# Shaping a minibinder against coactosin-like protein

The target was coactosin-like protein.

Target sequence: MATKIDKEACRTAYNLVRDDSSAVIWVTFKYDGSTIVPGEQGAEYQDFIQQCTDDVRLFAFVRFTTGDAMSKRSKFALITWIGENVSGLQRAKTGTDKTLVKEVVQNFAKEFVISDRKELEEDFIKNELKKAGGANYDAQTE

Starting binder: PPAYPRSYYITEILAYTYYYYYNYYYNQIRRRKGGAPPTEAEQEAIERRLARELDRLARRLVRLFQ

Backbone model:
């Protein structure tokens, strides 16, 4: 059964996270049957992590703020969470469905595919984003 | 250091395998039906067939990447 995505709803959620004036720093995209739709959203990173359990698969678009007092920058990540108890079929389909999510989530510094909650820790992600983006500035545009 | 963690590579291998064989069986059905697309039931049958093989492959990959 082919996976679909509610592009309009998912793009609205994506744009909310990209808005630096918004308190919302993360949104999830979840499966409603064979359709990917917006899930939860929030202002606290730990609330996102609580949703990443062993039997869940989801995507998340997350804003991290880095930099010093003179130049704060937002860096964005696309996170694919696939719990350890998710079946091989569902893991495979989640891997192919990233293409649909990327039609909506177009700008981010790095993507992650994670099954280990240790790799979701905020400091770990921020460090990986520094490695990918270089200095203190987001390099999405010139 | 390696470019990506094990979960990324395992997921990519499974995704490629699923994509390739799902489309192979999907098109096989279409050819038998003169170009008509598979029904929802036929599509589910493809996935049931692949589910067993993908579970087996996933377990093998976890062992190999430990």
């Amino acid at each position: 059964m082919a996976t679909k995505i509610d592009k309009e709803a998912c793009r609205t959620a994506y744009n909310l996270v990209r808005d630096d004036s918004s308190a919302v720093i993360w949104v999830t995209f979840k499966y409603d049957g064979s359709t990917i739709v917006p899930g939860e959203q929030g202002a606290e990173y730990q609330d996102f992590i609580q949703q990443c359990t062993d039997d869940v698969r989801l995507f998340a678009f997350v804003r991290f703020t880095t930099g010093d007092a003179m130049s704060k920058r937002s860096k964005f990540a696309l996170i694919t969470w696939i719990g350890e108890n998710v079946s091989g079929l569902q893991r495979a389909k989640t891997g192919t469905d990233k293409t649909l999510v990327k039609e909506v989530v177009q700008n981010f510094a790095k993507e992650f595919v994670i099954s280990d909650r240790k790799e979701l820790e905020e400091d770990f992600i921020k460090n990986e984003l520094k490695k990918a983006g270089g200095a203190n500035y987001d390099a999405q545009t010139e | 250091p390696p470019a990506y963690p094990r979960s990324y590579y395992i997921t990519e291998i499974l995704a490629y395998t699923y994509y390739y064989y799902y489309n192979y069986y999907y098109n096989q059905i279409r050819r038998r039906k003169g170009g008509a697309p598979p029904t929802e039931a036929e599509q589910e049958a493809i996935e049931r067939r692949l589910a067993r093989e993908l579970d087996r492959l996933a377990r093998r990959l976890v062992r190999l990447f430990q």

Every structure here was predicted, and every effect on binding was calculated rather than measured at the bench.

## 1. Aspartate in place of Glu47

We began in the binder's second helix, with aspartate in place of Glu47. The glutamate had hydrogen-bonded to the backbone of target Met1 and rested against target Lys93, forming a salt bridge.

The modelled interface improved, and this design became the baseline, the best so far and the parent of the next variant. Asp47 kept both polar interactions and now packed against target Leu89. The shorter acid probably supplied the same charge with a better fit.

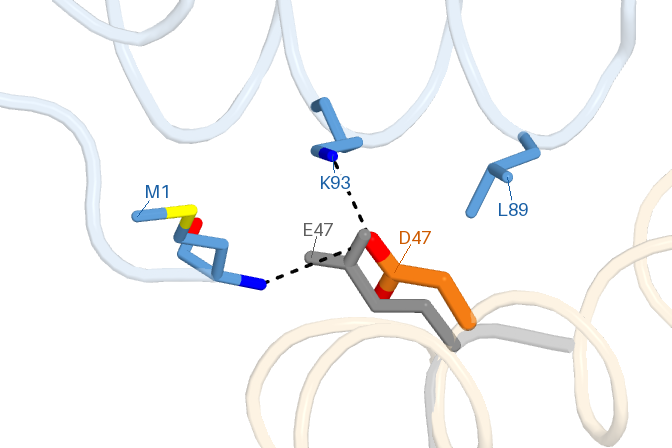
Aspartate (orange) in place of Glu47 (gray), with target Met1, Leu89 and Lys93 in blue. Dashes in these pictures mark polar contacts in a single prediction; the text follows the consensus of the predictions, so the two can differ.

## 2. Lysine in place of Tyr22

In the first helix came lysine in place of Tyr22, which had lain against target Met1 and hydrogen-bonded to its backbone.

Here the modelled interface deteriorated, so the tyrosine stayed. Lys22 found no lasting partner, and binder Asp47 lost its own hydrogen bond to Met1. The ring may have helped to steady the target's N-terminus.

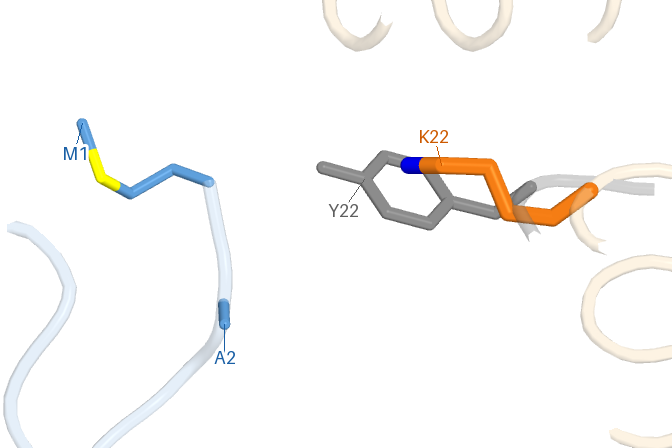
Lysine in place of Tyr22, with target Met1 and Ala2.

## 3. Methionine in place of Ala15

This step put methionine in place of Ala15, whose methyl group pointed from the first helix onto Gly95 and Thr96 in a target helix.

The modelled interface deteriorated sharply, and the baseline stood. Methionine touched the same residues, but binder Tyr8 lost target Glu111 and binder Tyr22 lost target Met1. The longer side chain plausibly wedged closely packed helices apart.

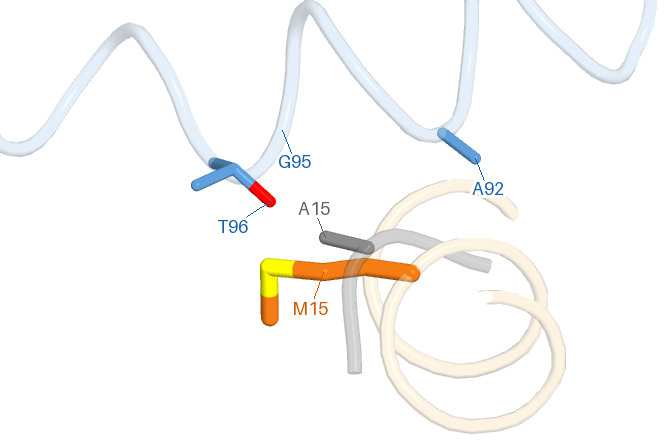
Methionine in place of Ala15, with target Ala92, Gly95 and Thr96.

## 4. Leucine in place of Ala51

Next was leucine in place of Ala51, a second-helix residue in contact with target Leu89.

With this replacement the modelled interface deteriorated, and alanine was retained. Leu51 still met Leu89, and binder Thr11 gained contact with target Ile82. Crowding was possible, but the contacts did not explain the result.

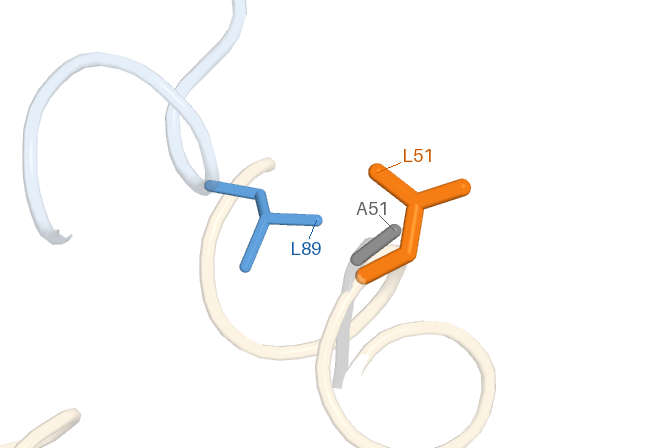
Leucine in place of Ala51, with target Leu89.

## 5. Serine in place of Tyr4, arginine in place of Tyr19

Two replacements came together: serine in place of Tyr4, in the binder's opening loop, and arginine in place of Tyr19, in its first helix. Tyr4 had no consistent contact, and Tyr19 only grazed target Thr96.

The modelled interface improved, and both entered the baseline. Ser4 hydrogen-bonded to target Glu119, and Arg19 settled against Thr96. Binder Pro1 gained a backbone hydrogen bond to target Lys110, and binder Ala3 reached target Phe112 and Glu128, although binder Tyr8, Ala15 and Tyr22 lost some packing. A small polar residue may have let the loop lie against the target, but neither replacement was tested alone.

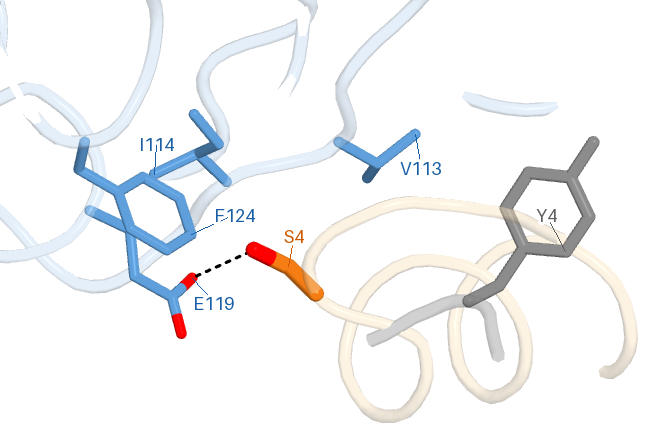
Serine in place of Tyr4, the old binder overlaid on the new pose, with target Val113, Ile114, Glu119 and Phe124.

## 6. Histidine in place of Ser4, methionine in place of Asp55

Histidine in place of Ser4 was paired with methionine in place of Asp55. The serine had hydrogen-bonded to target Glu119, and the aspartate, from the second helix, to the backbone of target Gly88.

The modelled interface deteriorated, and neither was kept. Neither newcomer made steady contact, and binder Pro1 and Ala3 lost the contacts they had just gained. Either missing hydrogen bond could have been responsible.

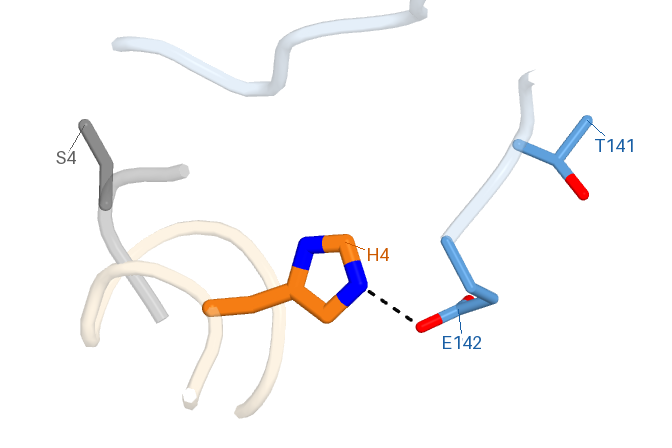
Histidine in place of Ser4, the old binder overlaid on the new pose, with target Thr141 and Glu142.

## 7. Glutamate in place of Asp55

Glutamate in place of Asp55 lengthened the acid that bonded to the backbone of target Gly88.

The modelled interface was essentially unchanged, so aspartate remained. Glu55 made the same hydrogen bond, suggesting that either carboxylate could serve as the acceptor at the start of this target helix.

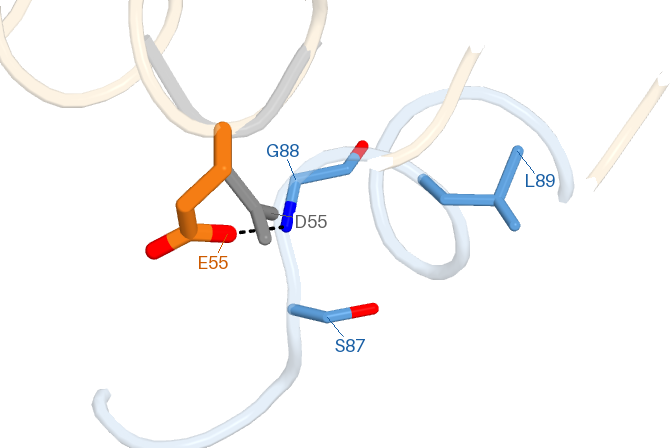
Glutamate in place of Asp55, with target Ser87, Gly88 and Leu89.

## 8. Tryptophan in place of Gln43

Then came tryptophan in place of Gln43, a second-helix residue that had only brushed target Met1 and Ala2.

The modelled interface deteriorated, leaving the baseline as it was. Trp43 did pack against Met1, so the contacts offered no clear cause. Added contact alone was evidently not enough.

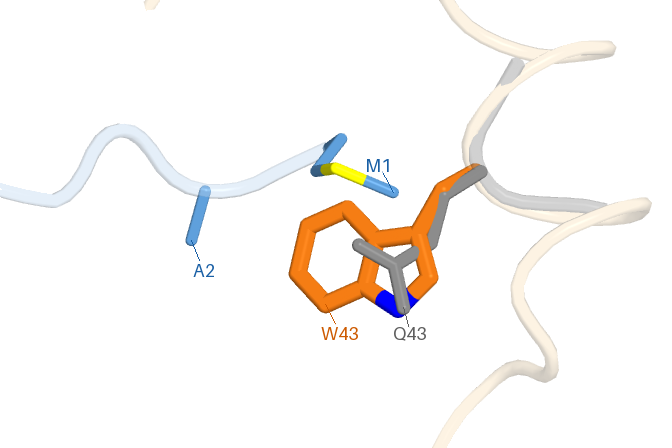
Tryptophan in place of Gln43, with target Met1 and Ala2.

## 9. Phenylalanine in place of Leu54

Further along that helix, phenylalanine went in place of Leu54, which had covered target Gly88 and Leu89.

The modelled interface held about level, and leucine stayed. The ring lay on target Leu89 and Ala92. Binder Gln43 gained a hydrogen bond to the backbone of target Ala2, while binder Ala51 lost Leu89, so gains and losses may have cancelled.

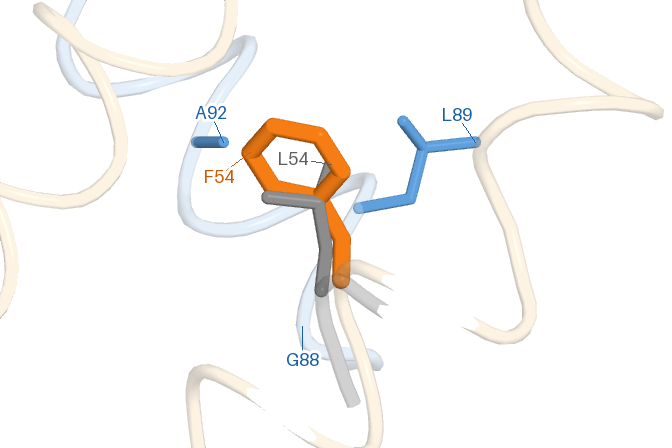
Phenylalanine in place of Leu54, with target Gly88, Leu89 and Ala92.

## 10. Tyrosine in place of Glu12, phenylalanine in place of Leu14

The first helix received tyrosine in place of Glu12 and phenylalanine in place of Leu14. Glu12 had formed a salt bridge with target Lys98, and Leu14 had leaned on target Arg91 and Ala92.

The modelled interface deteriorated greatly, and both were dropped. Tyr12 had no stable contact, while Phe14 kept the leucine's partners and added target Gly88. The lost salt bridge was a likely cause, though the bulk of Phe14 could not be excluded.

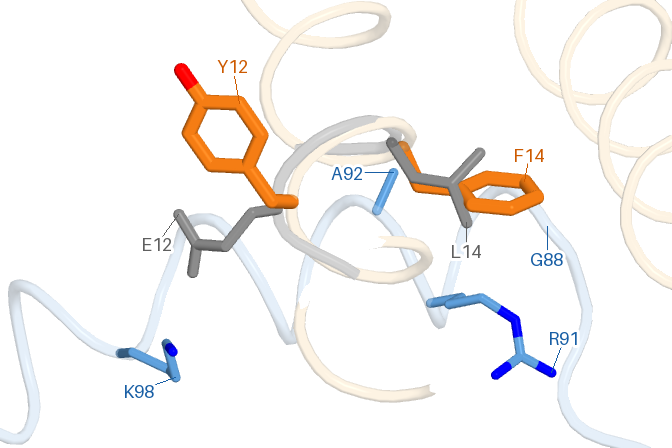
Tyrosine in place of Glu12 and phenylalanine in place of Leu14, with target Gly88, Arg91, Ala92 and Lys98.

## 11. Glycine in place of Tyr22

This step tried glycine in place of Tyr22, which by now made only glancing contact with target Met1.

The modelled interface deteriorated, and tyrosine was kept. Gly22 held no contact with the target. Glycine tends to destabilize helices, but since lysine had also fared poorly, the missing ring was the simpler shared explanation.

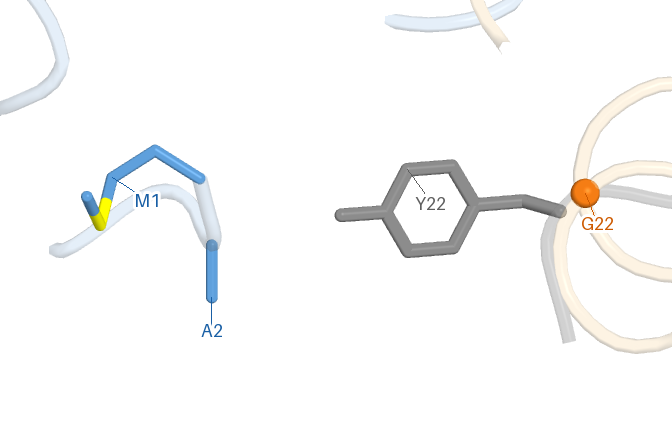
Glycine in place of Tyr22, with target Met1 and Ala2.

## 12. Tyrosine in place of Ala15

Next came tyrosine in place of Ala15, which in this baseline sat against target Gly95.

A large deterioration of the modelled interface followed, so alanine remained. Tyr15 touched target Gly95 and Thr96, while binder Arg19 lost its contact with Thr96. As with methionine, there seemed to be too little room.

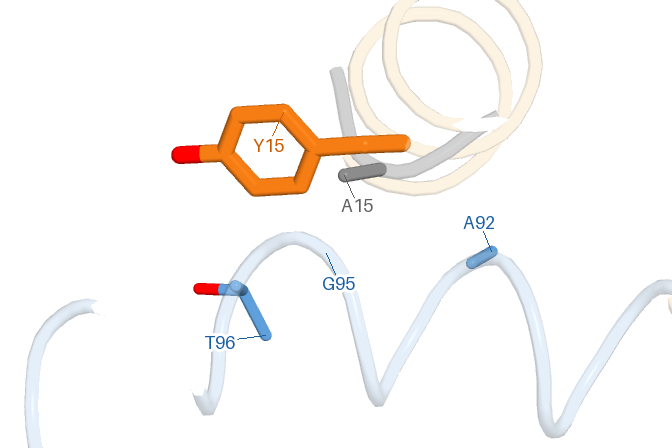
Tyrosine in place of Ala15, with target Ala92, Gly95 and Thr96.

## 13. Methionine in place of Ala15, leucine in place of Asp55

Methionine in place of Ala15 returned, together with leucine in place of Asp55. The alanine had touched target Gly95, and the aspartate had bonded to the backbone of target Gly88.

The modelled interface deteriorated severely, and the pair was discarded. The binder could not be placed reliably, so no new contacts could be read. Met15 alone had been very costly earlier and might have sufficed, leaving the leucine's share unknown.

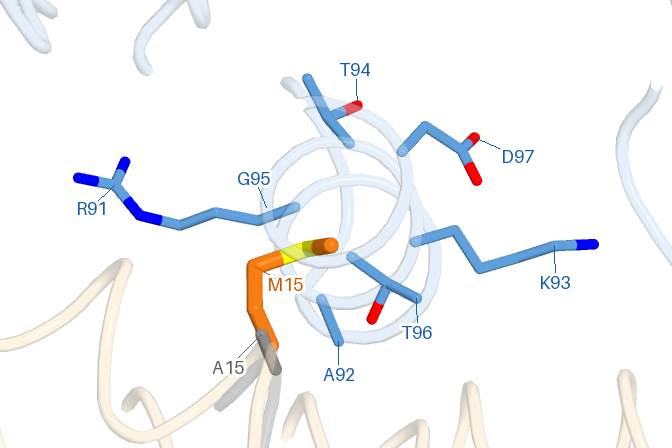
Methionine in place of Ala15, the variant overlaid on the earlier pose, with target residues Arg91 through Asp97.

## 14. Lysine in place of Val62

Near the end of the second helix came lysine in place of Val62, which had no regular partner on the target.

The modelled interface improved, and Lys62 joined the baseline. It formed a salt bridge with target Glu84 and hydrogen-bonded to that residue's backbone. Elsewhere, binder Tyr22 regained target Met1, and binder Gln43 bonded to the backbone of target Ala2. The lysine also approached the positive charge of target Arg91, but the gains apparently outweighed any repulsion.

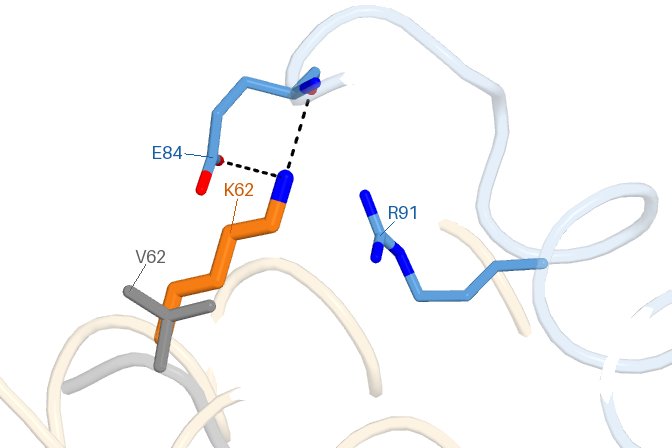
Lysine in place of Val62, with target Glu84 and Arg91.

## 15. Isoleucine in place of Tyr18

Isoleucine went in place of Tyr18, whose ring reached from the first helix across target Leu89, Ala92 and Lys93.

The modelled interface deteriorated steeply, and the baseline stood. Ile18 kept Ala92 and Lys93 but lost Leu89, and binder Glu40, Gln43 and Asp47 lost contacts with the target's N-terminus. The shorter, branched side chain probably could not fill the ring's space or support the neighbouring helix.

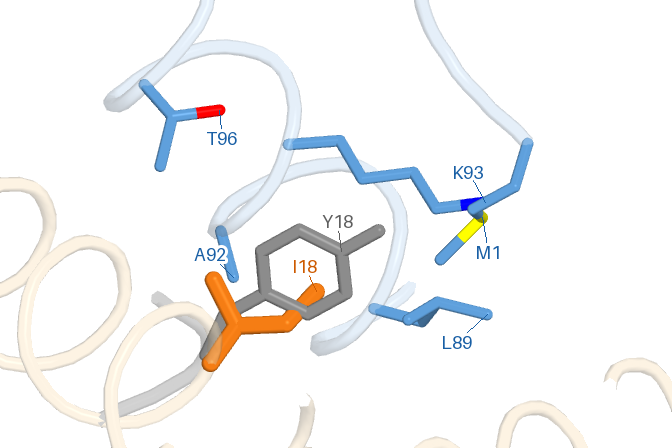
Isoleucine in place of Tyr18, with target Met1, Leu89, Ala92, Lys93 and Thr96.

## 16. Aspartate in place of Ser7

Early in the first helix came aspartate in place of Ser7, which had touched target Ile114.

The modelled interface deteriorated, so serine stayed. Asp7 met target Val113 and hydrogen-bonded to the backbone of target Ser115, but sat near target Glu119. Binder Tyr8 gained a contact, while binder Ala3, Tyr22 and Gln43 lost ground. Repulsion between the acids may have outweighed the new bond.

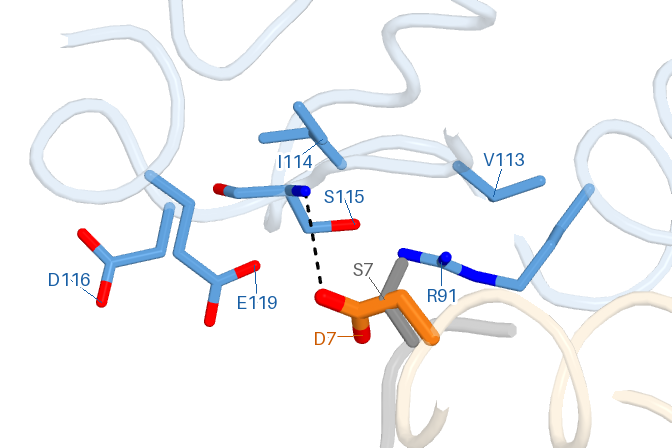
Aspartate in place of Ser7, with target Val113, Ile114, Ser115 and Glu119.

## What the target wants from a binder

The best design came from step 14 and carried Ser4, Arg19, Asp47 and Lys62. Its modelled interface was confidently predicted and greatly improved over the start.

Final binder: PPASPRSYYITEILAYTYRYYYNYYYNQIRRRKGGAPPTEAEQEAIDRRLARELDRLARRLKRLFQ

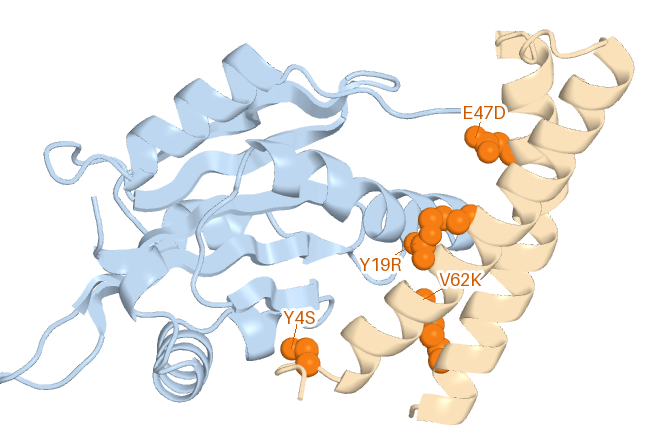
The whole final complex, with the target in pale blue, the binder in pale orange and the side chains that differ from the start as orange spheres.

The predictions favored a close fit along the target helix running from Gly88 to Lys98. On the binder, that meant a small residue at 15, alanine over leucine at 51, a broad tyrosine ring at 18, and either leucine or phenylalanine at 54. Binder Leu14 and the salt-bridging Glu12 were best left alone, although they were only changed together. Binder Tyr8 and Thr11 covered target Val113 but were never varied.

Around this core, the predictions favored well-matched polar groups on the binder: a short acid at 47 for target Lys93 and Met1, either acid at 55 for the backbone of target Gly88, and lysine at 62 for target Glu84. They also preferred tyrosine at 22 and, as a pair, serine at 4 with arginine at 19. The things to avoid were bulk at 15 above all, loss of the rings at 18 and 22, tryptophan at 43, and an acid at 7 beside target Glu119.